Engineer: The target is NSFL1 cofactor p47, and the binder is a nanobody.

Target sequence: MCSILFSTAPQVLNTSSPAQQAENEAKASSSILINEAEPTTNIQIRLADGGRLVQKFNHSHRISDIRLFIVDARPAMAATSFVLMTTFPNKELADENQTLKEANLLNAVIVQRLT

Starting nanobody: EVQLVESGGGLVQPGGSLRLSCAASGRTSSLGVMAWFRQAPGQEREFVAGIYSHNGRTLYADSVRGRFTNSRDNSKNTLYLQMNSLRAEDTAVYYCAAAELGRSFRGFVPSSMKYWGQGTLVTVSS

Backbone model:
């Protein structure tokens, strides 16, 4: 069994087929409503299952919209406990009502950590 | 303080429909999410459907996706759960829950919910 056992937490199993995962990720991307007349930014998201996604948001989107994107891309995460973290410094993004601009997350890398 | 009151439960035949309501009162402006959970006898509470206040986006447990619709009437501070194509395994006490999107919210799990209603019983039986 080729393993992802180097993770510090139990690997969240992605039970979707590769095709279903790609479909879920496409639906997640299309569910983010972008106003192109307003400032945008790209956010890199490192998922608990080792996946890495890049998604465009408006500066006025909120951290909770990143959580929603993750759950759309990985539906099992809706009822799974996790937090969102920055990578340098490592910091929990506790106030998910903040906009990406308010939280200084423009062009950031955000990590999903199971709790 | 926030108070949640569920209504609309009852007895329904398999394949039938039922609409649950959850009226929220008190300091509801701070609520970032609302959700439905359910608990069958001898089981733990499980997530059914959730909604984010700021954009109205809804999330569903896989077991109810396509059959249940979660919606909110902002003018009445009321969350609805439209349940269609009901099955015997949907029999449970249904709870409304809510939380702020602060430090305590980690997802739609019971431990992340700050406020709970008393529950309304749904029985699906022929």
């Amino acid at each position: 069994m080729c393993s992802i056992l180097f993770s510090t937490a139990p690997q969240v199993l992605n039970t979707s087929s590769p095709a279903q995962q790609a479909e879920n990720e496409a639906k997640a991307s299309s569910s983010i409503l972008i106003n192109e007349a307003e400032p945008t930014t790209n956010i890199q998201i490192r998922l608990a299952d080792g996946g890495r996604l890049v998604q465009k948001f408006n500066h006025s989107h909120r951290i909770s919209d990143i959580r929603l994107f993750i759950v759309d891309a990985r539906p099992a995460m809706a009822a799974t406990s996790f937090v969102l973290m920055t990578t340098f410094p490592n910091k929990e993004l506790a106030d998910e009502n903040q906009t990406l601009k308010e939280a200084n997350l423009l062009n950031a890398v955000i990590v999903q950590r199971l709790t | 303080e926030v108070q949640l009151v569920e209504s609309g439960g009852g007895l329904v035949q398999p394949g039938g429909s039922l609409r649950l309501s959850c009226a929220a009162s008190g300091r509801t402006s701070s609520l970032g999410v609302m959700a439905w959970f359910r608990q069958a006898p001898g089981q733990e509470r499980e997530f059914v459907a959730g909604i984010y206040s700021h954009n109205g986006r809804t999330l569903y447990a896989d077991s109810v996706r396509g059959r249940f619709t979660n919606s909110r009437d902002n003018s009445k501070n009321t969350l609805y759960l439209q349940m269609n194509s009901l099955r015997a395994e949907d029999t449970a006490v249904y709870y409304c829950a809510a939380a702020e999107l602060g430090r305590s919210f980690r997802g739609f799990v019971p431990s992340s919910m700050k406020y709970w209603g008393q529950g309304t019983l749904v029985t699906v039986s022929s």

What does the site look like?

Analyst: On the target, a helical stretch offers S64, D65, R67, L68, V71 and D72. Nearby, A78 and A79 lead toward a strand carrying F82 and V83, and an acidic loop runs from E92 to N97. Numbering is sequential along each chain and follows no antibody scheme. Structures and binding changes alike are computed, not measured.

Engineer: Round 1 makes V109Q in the binder's CDR3. True or false: it binds about as well as the starting design, our first incumbent?

Analyst: False; it is predicted to bind worse. V109 rests against target A79 and T80, whereas glutamine hydrogen-bonds to the A79 backbone and touches S81. The polar contact seems a poor trade for compact nonpolar packing, and valine stays.

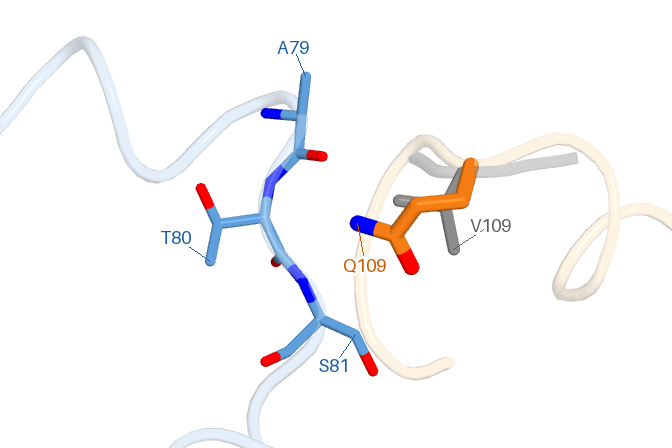
V109Q beside target A79, T80 and S81, with the old side chain gray, the new one orange and target residues blue. Each close-up shows one of several predicted models, with close polar atoms joined by dashes; only those that persist from model to model count as bonds in the text.

Engineer: Do G32F in CDR1 and H54Y in CDR2 improve recognition in round 2?

Analyst: Yes, predicted recognition improves. G32 has no steady contact, but F32 reaches target S64, E96 and N97. Y54 keeps histidine's packing against target R62 and D65 and its hydrogen bond to D65, and adds packing and a hydrogen bond with S64.

Elsewhere, binder F47 gains target A78, V109 trades A79 for S81, and L101 and F108 lose backbone hydrogen bonds to E96 and A78. The larger rings plausibly fill space around S64, though neither can take sole credit. Both enter the incumbent.

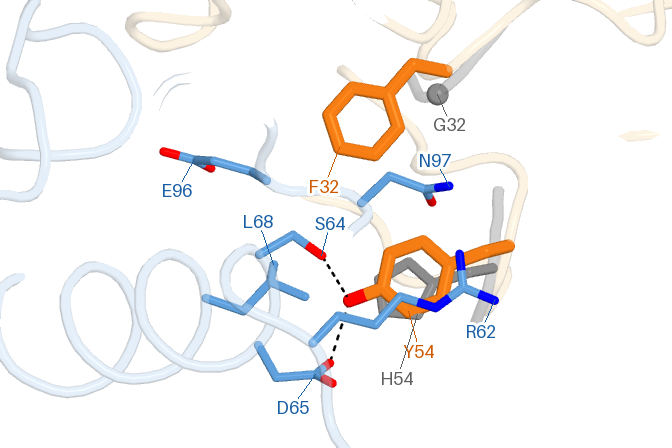
H54Y and G32F with target R62, S64, D65, E96 and N97.

Engineer: Round 3 tries R106I in CDR3. Does it improve binding, or is it a liability?

Analyst: Neither; it is predicted to be neutral. Isoleucine loses the salt bridge to target E92, but still lies against V83 and keeps the main-chain hydrogen bond with F82. That suggests the salt bridge is dispensable here. The incumbent keeps R106.

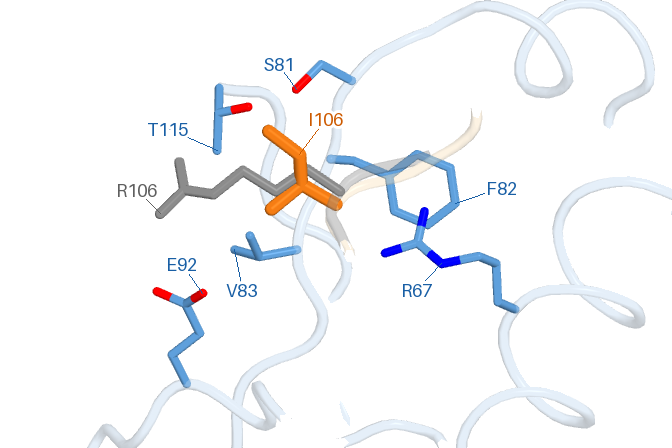
R106I with target F82, V83 and E92.

Engineer: Rate round 4: F32P, with Y52R and L59T in CDR2.

Analyst: Very harmful, most likely, and no reliable pose is predicted. In the incumbent, F32 meets target S64, E96 and N97, Y52 covers L68, and L59 covers L68 and V71. Losing a ring while putting polar groups on that hydrophobic patch could explain it, but the edits cannot be separated. None is kept.

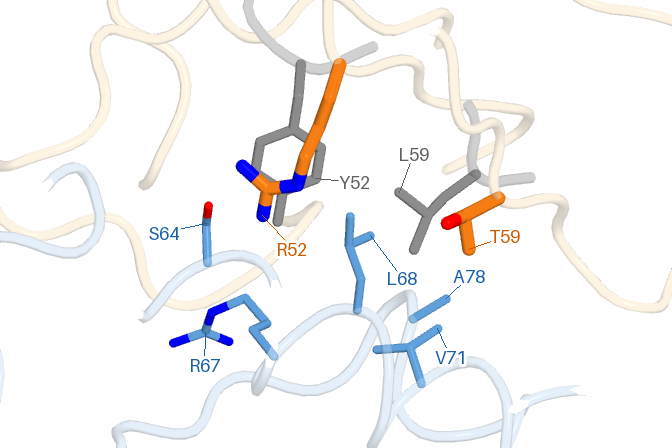
Y52R and L59T near target S64, L68 and V71.

Engineer: If the binder carries Y54N and R106D, as in round 5, does binding get stronger?

Analyst: No, it is expected to weaken sharply, with no dependable placement. Asparagine may be too short to replace the tyrosine against target R62, S64 and D65, and aspartate could repel E92, the target residue that R106 pairs with. The incumbent stands.

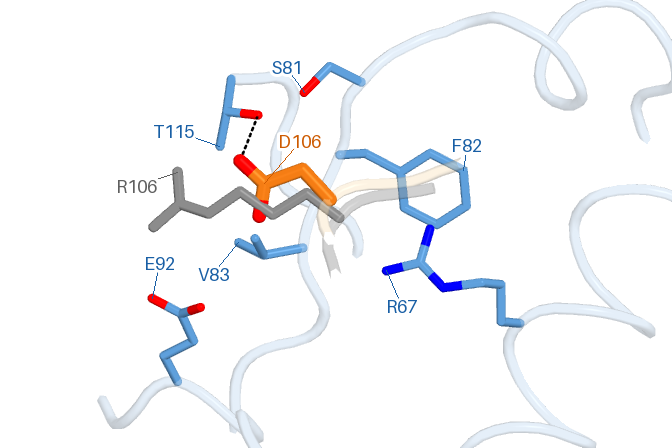
R106D near target F82, V83 and E92.

Engineer: Tell me whether Y54T with R106K, in round 6, binds better or worse than the incumbent.

Analyst: Far worse, by prediction. T54 gives up the tyrosine's contacts and only grazes target N97, although binder N55 gains a hydrogen bond to D65. K106 holds target F82 and V83 without the E92 salt bridge, just as the neutral isoleucine does, so suspicion falls mainly on position 54. Both edits are dropped.

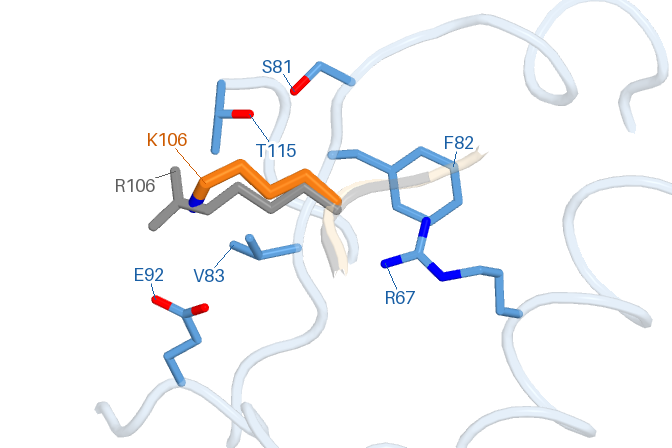
R106K alongside target F82, V83 and E92.

Engineer: For round 7, the claim is that V109A and the incumbent bind about equally. True or false?

Analyst: False; modelled binding is worse. Valine leans on target S81, while alanine makes no lasting contact. Its methyl group is presumably too short to reach, so V109 remains.

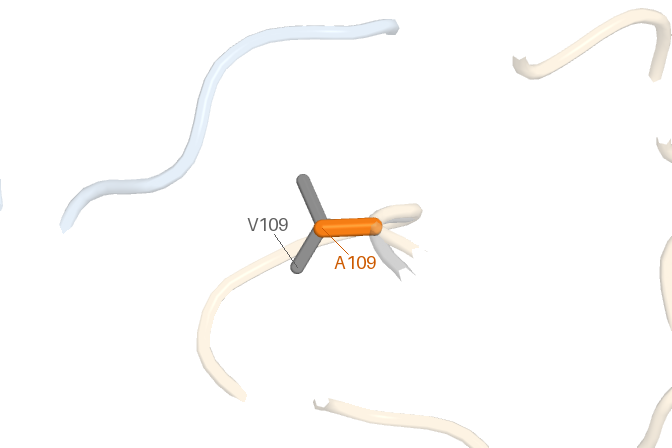
V109A, with the old binder laid onto the new pose and no target residue close enough to draw.

Engineer: Does round 8, with S53V, Y54H and R106Y, give better recognition?

Analyst: No, predicted recognition worsens greatly. Position 53 in CDR2 has no steady contact either way. H54 retains only target R62, losing S64 and D65. Y106 keeps target F82 and V83 but loses E92. The thinner contact at 54 is a plausible cause, though this round does not isolate it. Nothing carries forward.

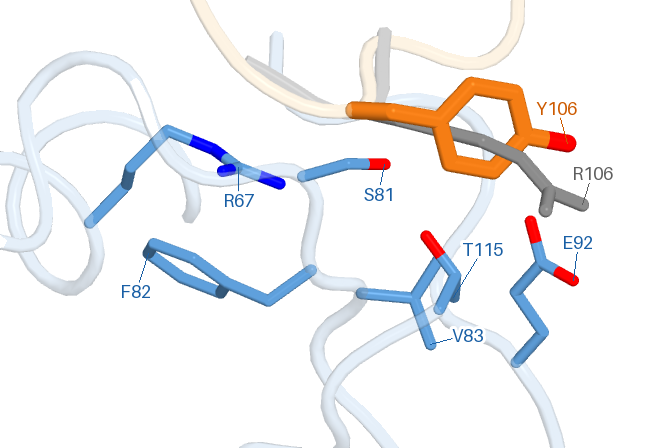
R106Y with target F82, V83 and E92.

Engineer: Is Y52E, alone in round 9, an improvement or a liability?

Analyst: A severe predicted liability, leaving no trustworthy pose. Y52 lays its ring against target L68. Glutamate removes that nonpolar surface and brings negative charge toward a helix bearing D65 and D72, and either effect could hurt. Y52 stays.

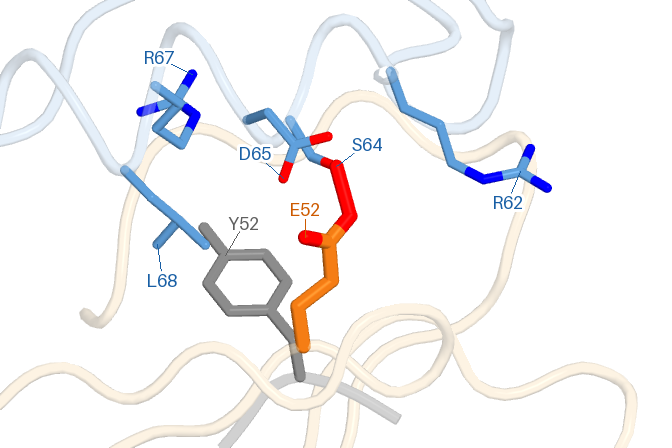
Y52E near target S64, D65 and L68.

Engineer: How do you rate round 10, with F32Y, Y54H and the CDR2 edit R57K?

Analyst: Harmful, according to the prediction. Y32 keeps target S64 but loses E96 and N97, and H54 retains only a hydrogen bond to S64. K57 preserves arginine's contact with target L68 and its salt bridge to D72, so the ring edits look the likelier causes. The incumbent is unchanged.

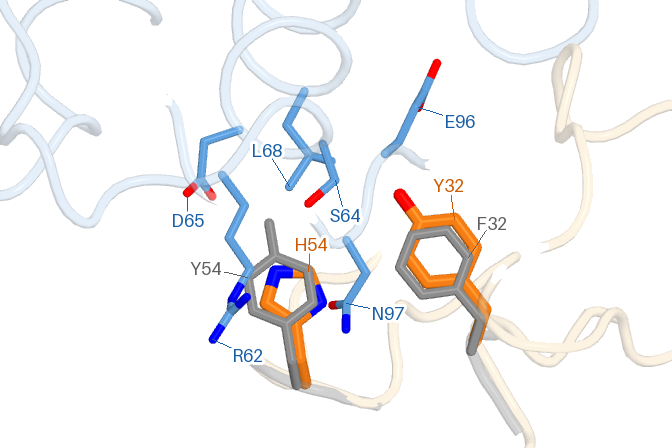
Y54H and F32Y with target R62, S64, D65, E96 and N97.

Engineer: In round 11, would Y52W, R57V and the CDR3 edit S104K strengthen binding?

Analyst: No, computed binding stays about the same. W52 still covers target L68 and adds S64. V57 keeps L68 but loses the D72 salt bridge, and K104 exchanges serine's hydrogen bond to target E92 for contact with A94. Another aromatic seems acceptable at 52, although gains and losses may be cancelling. The edits are not adopted.

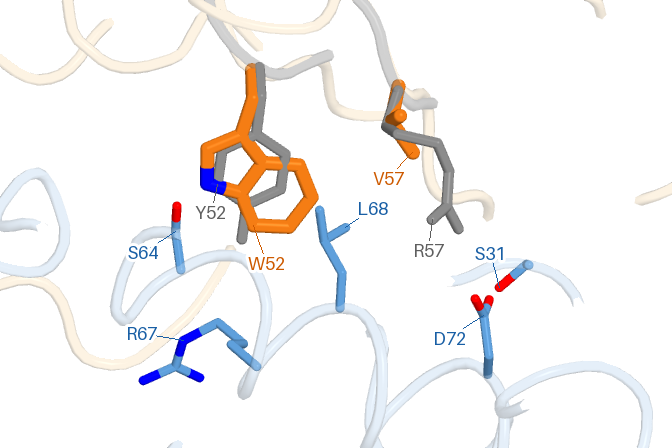
Y52W and R57V with target S64, L68 and D72.

Engineer: Does V109I leave binding better or worse in round 12?

Analyst: Neither; predicted binding is about equal. Isoleucine sits against target S81 as valine does. Given the glutamine and alanine results, a branched hydrophobic side chain appears to suit this spot. The incumbent retains valine.

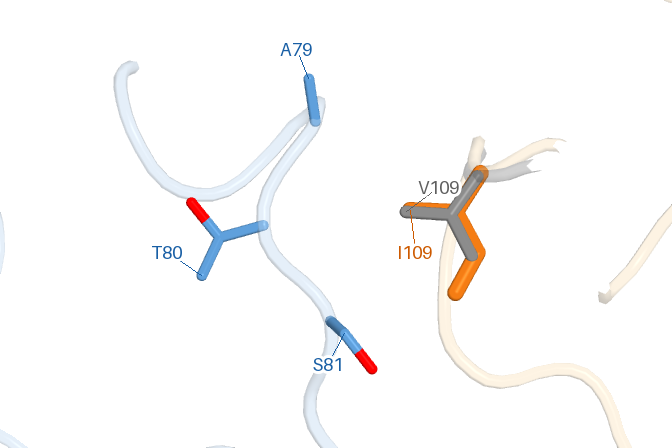
V109I beside target A79, T80 and S81.

Engineer: Round 13 makes L101E in CDR3. True or false: it binds about as well as the incumbent?

Analyst: False; it is predicted to bind better. Leucine and glutamate both rest against target N97, so the contacts do not explain the gain. E101 joins F32 and Y54 in the incumbent.

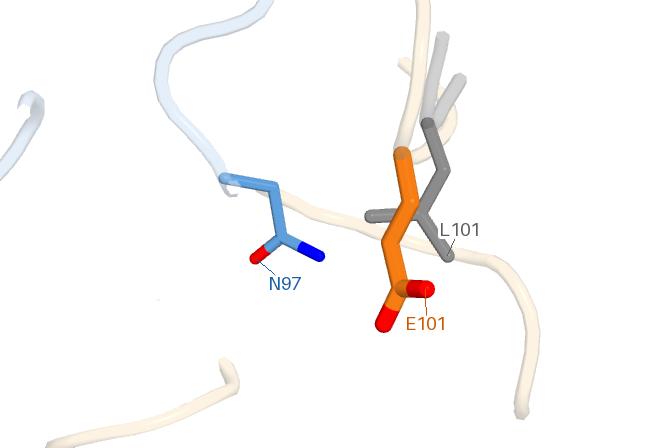
L101E next to target N97.

Engineer: Does recognition improve in round 14, with R57N plus G102R and G107W in CDR3?

Analyst: No, it is predicted to worsen greatly, and no convincing pose emerges. In the incumbent, R57 engages target L68 and D72, G102 skims D95, and G107 skims R67 and F82. Replacing the glycines may crowd the interface or distort CDR3, though R57N could contribute too. All are discarded.

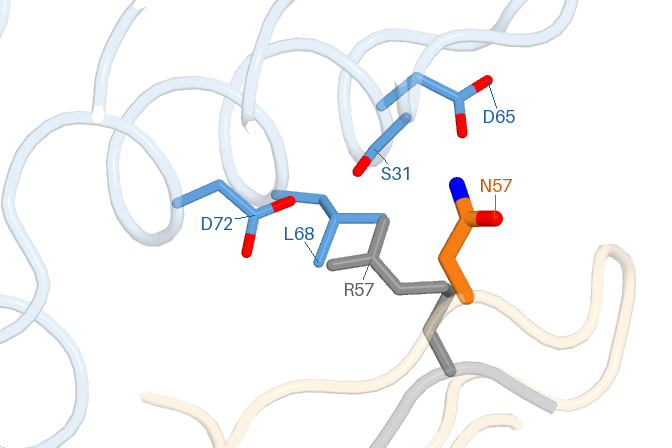
R57N near target D65, L68 and D72.

Engineer: Round 15 pairs G102Y with V109H. Is that a help or a liability?

Analyst: A large liability in the model. Y102 gains packing and a hydrogen bond with target N97, where glycine only brushes D95. However, H109 scarcely reaches target S81, and binder F32 loses E96. The new contact may come at the expense of the existing fit. Neither edit is kept.

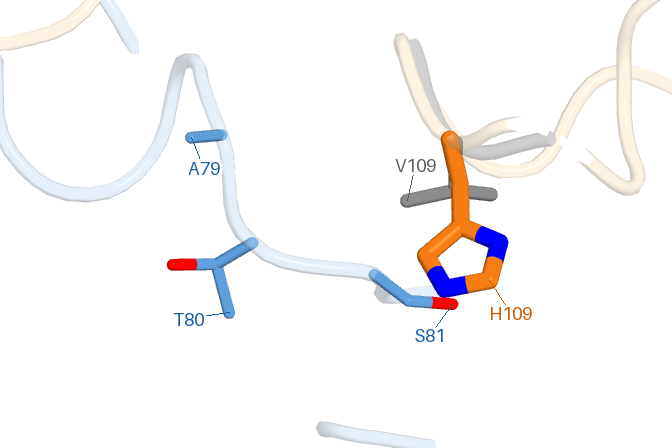
V109H beside target A79, T80 and S81.

Engineer: Rate E101D, R106K and G107D, the edits of round 16.

Analyst: Very harmful to predicted binding. The shorter D101 loses target N97. K106 keeps the E92 salt bridge and makes a backbone hydrogen bond to R67, but leaves F82 and V83. D107 now touches target S81 and hydrogen-bonds to it and to the F82 backbone.

Meanwhile, binder F32 loses S64 and E96, and F105 loses its backbone hydrogen bond to R67. This looks like a rearrangement that costs more than the new bonds repay. The incumbent holds.

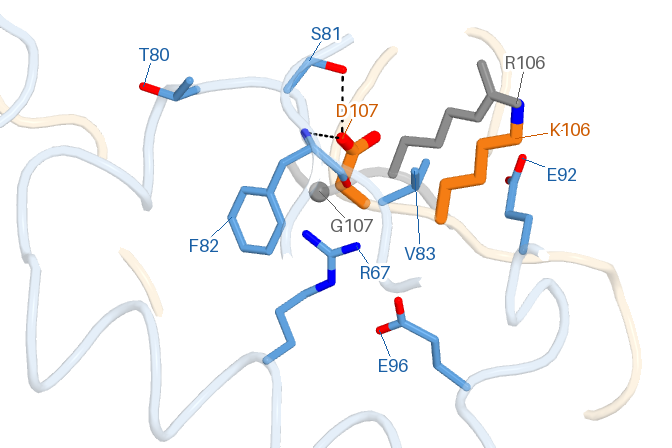
R106K and G107D with target R67, S81, F82, V83 and E92.

Engineer: Would binding get stronger with round 17's Y54L, F105I and V109T?

Analyst: No, it is expected to weaken greatly, and the pose is too uncertain to read. The edits remove the Y54 ring and hydroxyl at target S64 and D65, replace the F105 ring against R67, and add polarity beside S81. Any of these might matter, and none is retained.

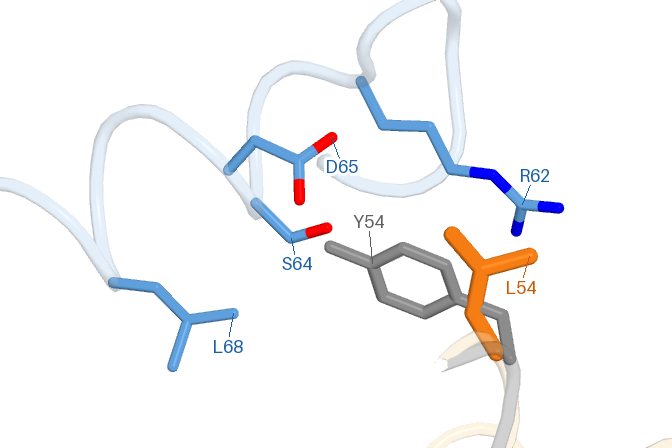
Y54L near target R62, S64 and D65, with the variant laid onto the earlier design's pose.

Engineer: Round 18 combines L59V with A99L and S104R in CDR3. Better or worse than the incumbent?

Analyst: Better, by prediction. S104 only grazes target E92 and A94, whereas R104 lies against both and forms a salt bridge with E92, which binder R106 gives up. V59 touches target A78 in place of L68 and V71, and position 99 has no steady contact before or after. Arginine's reach and charge plausibly suit the acidic loop, but its share is not isolated. All three edits carry forward.

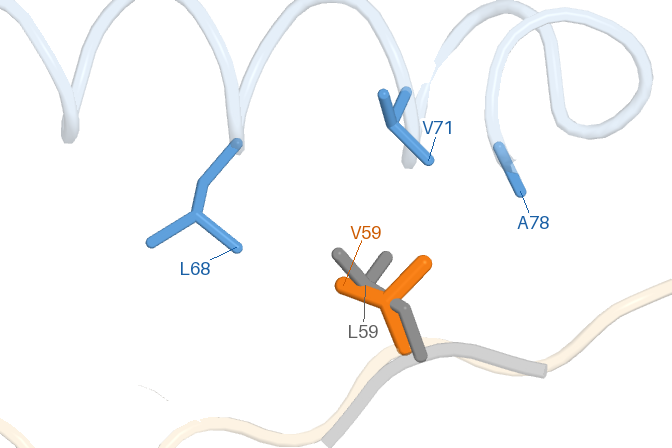
L59V with target L68, V71 and A78.

Engineer: Which design is best overall?

Analyst: The one carrying G32F, H54Y, L59V, A99L, L101E and S104R. It is predicted to bind far better than the start, with a confidently modelled interface.

Final sequence: EVQLVESGGGLVQPGGSLRLSCAASGRTSSLFVMAWFRQAPGQEREFVAGIYSYNGRTVYADSVRGRFTNSRDNSKNTLYLQMNSLRAEDTAVYYCAALEEGRRFRGFVPSSMKYWGQGTLVTVSS

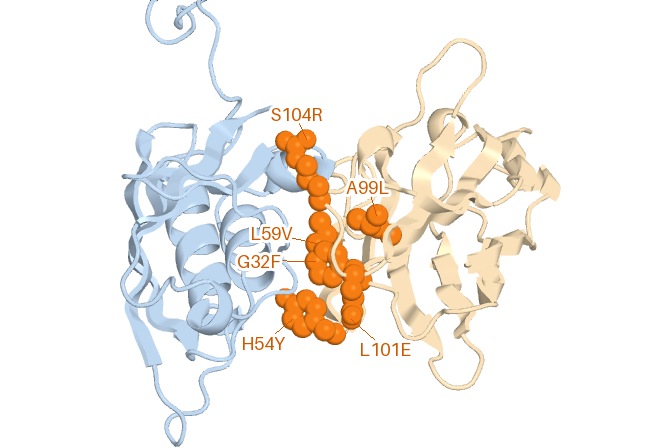
The whole final complex, with the target pale blue, the binder pale orange and side chains that differ from the start as orange spheres.

Engineer: What does this target want from a binder?

Analyst: The predictions favor aromatics around the target's helix: binder F32 spanning S64, E96 and N97, Y54 hydrogen-bonding to S64 and D65, and a ring at 52 over L68. Binder N55 and R57 add polar links to D65 and D72, F105 meets R67, and framework F47 joins V59 at A78.

In CDR3, they favor glutamate at 101, valine or isoleucine at 109 against target S81, and, alongside V59 and L99, arginine at 104 facing E92. Position 106 pairs its backbone with target F82 and rests on V83, apparently without needing a salt bridge.

They argue against glutamate at 52 and against alanine or glutamine at 109. Every variant replacing Y54, F32, G102 or G107 also fares worse, though always with other edits present, so the cautious choice is to preserve those rings and leave those glycines alone.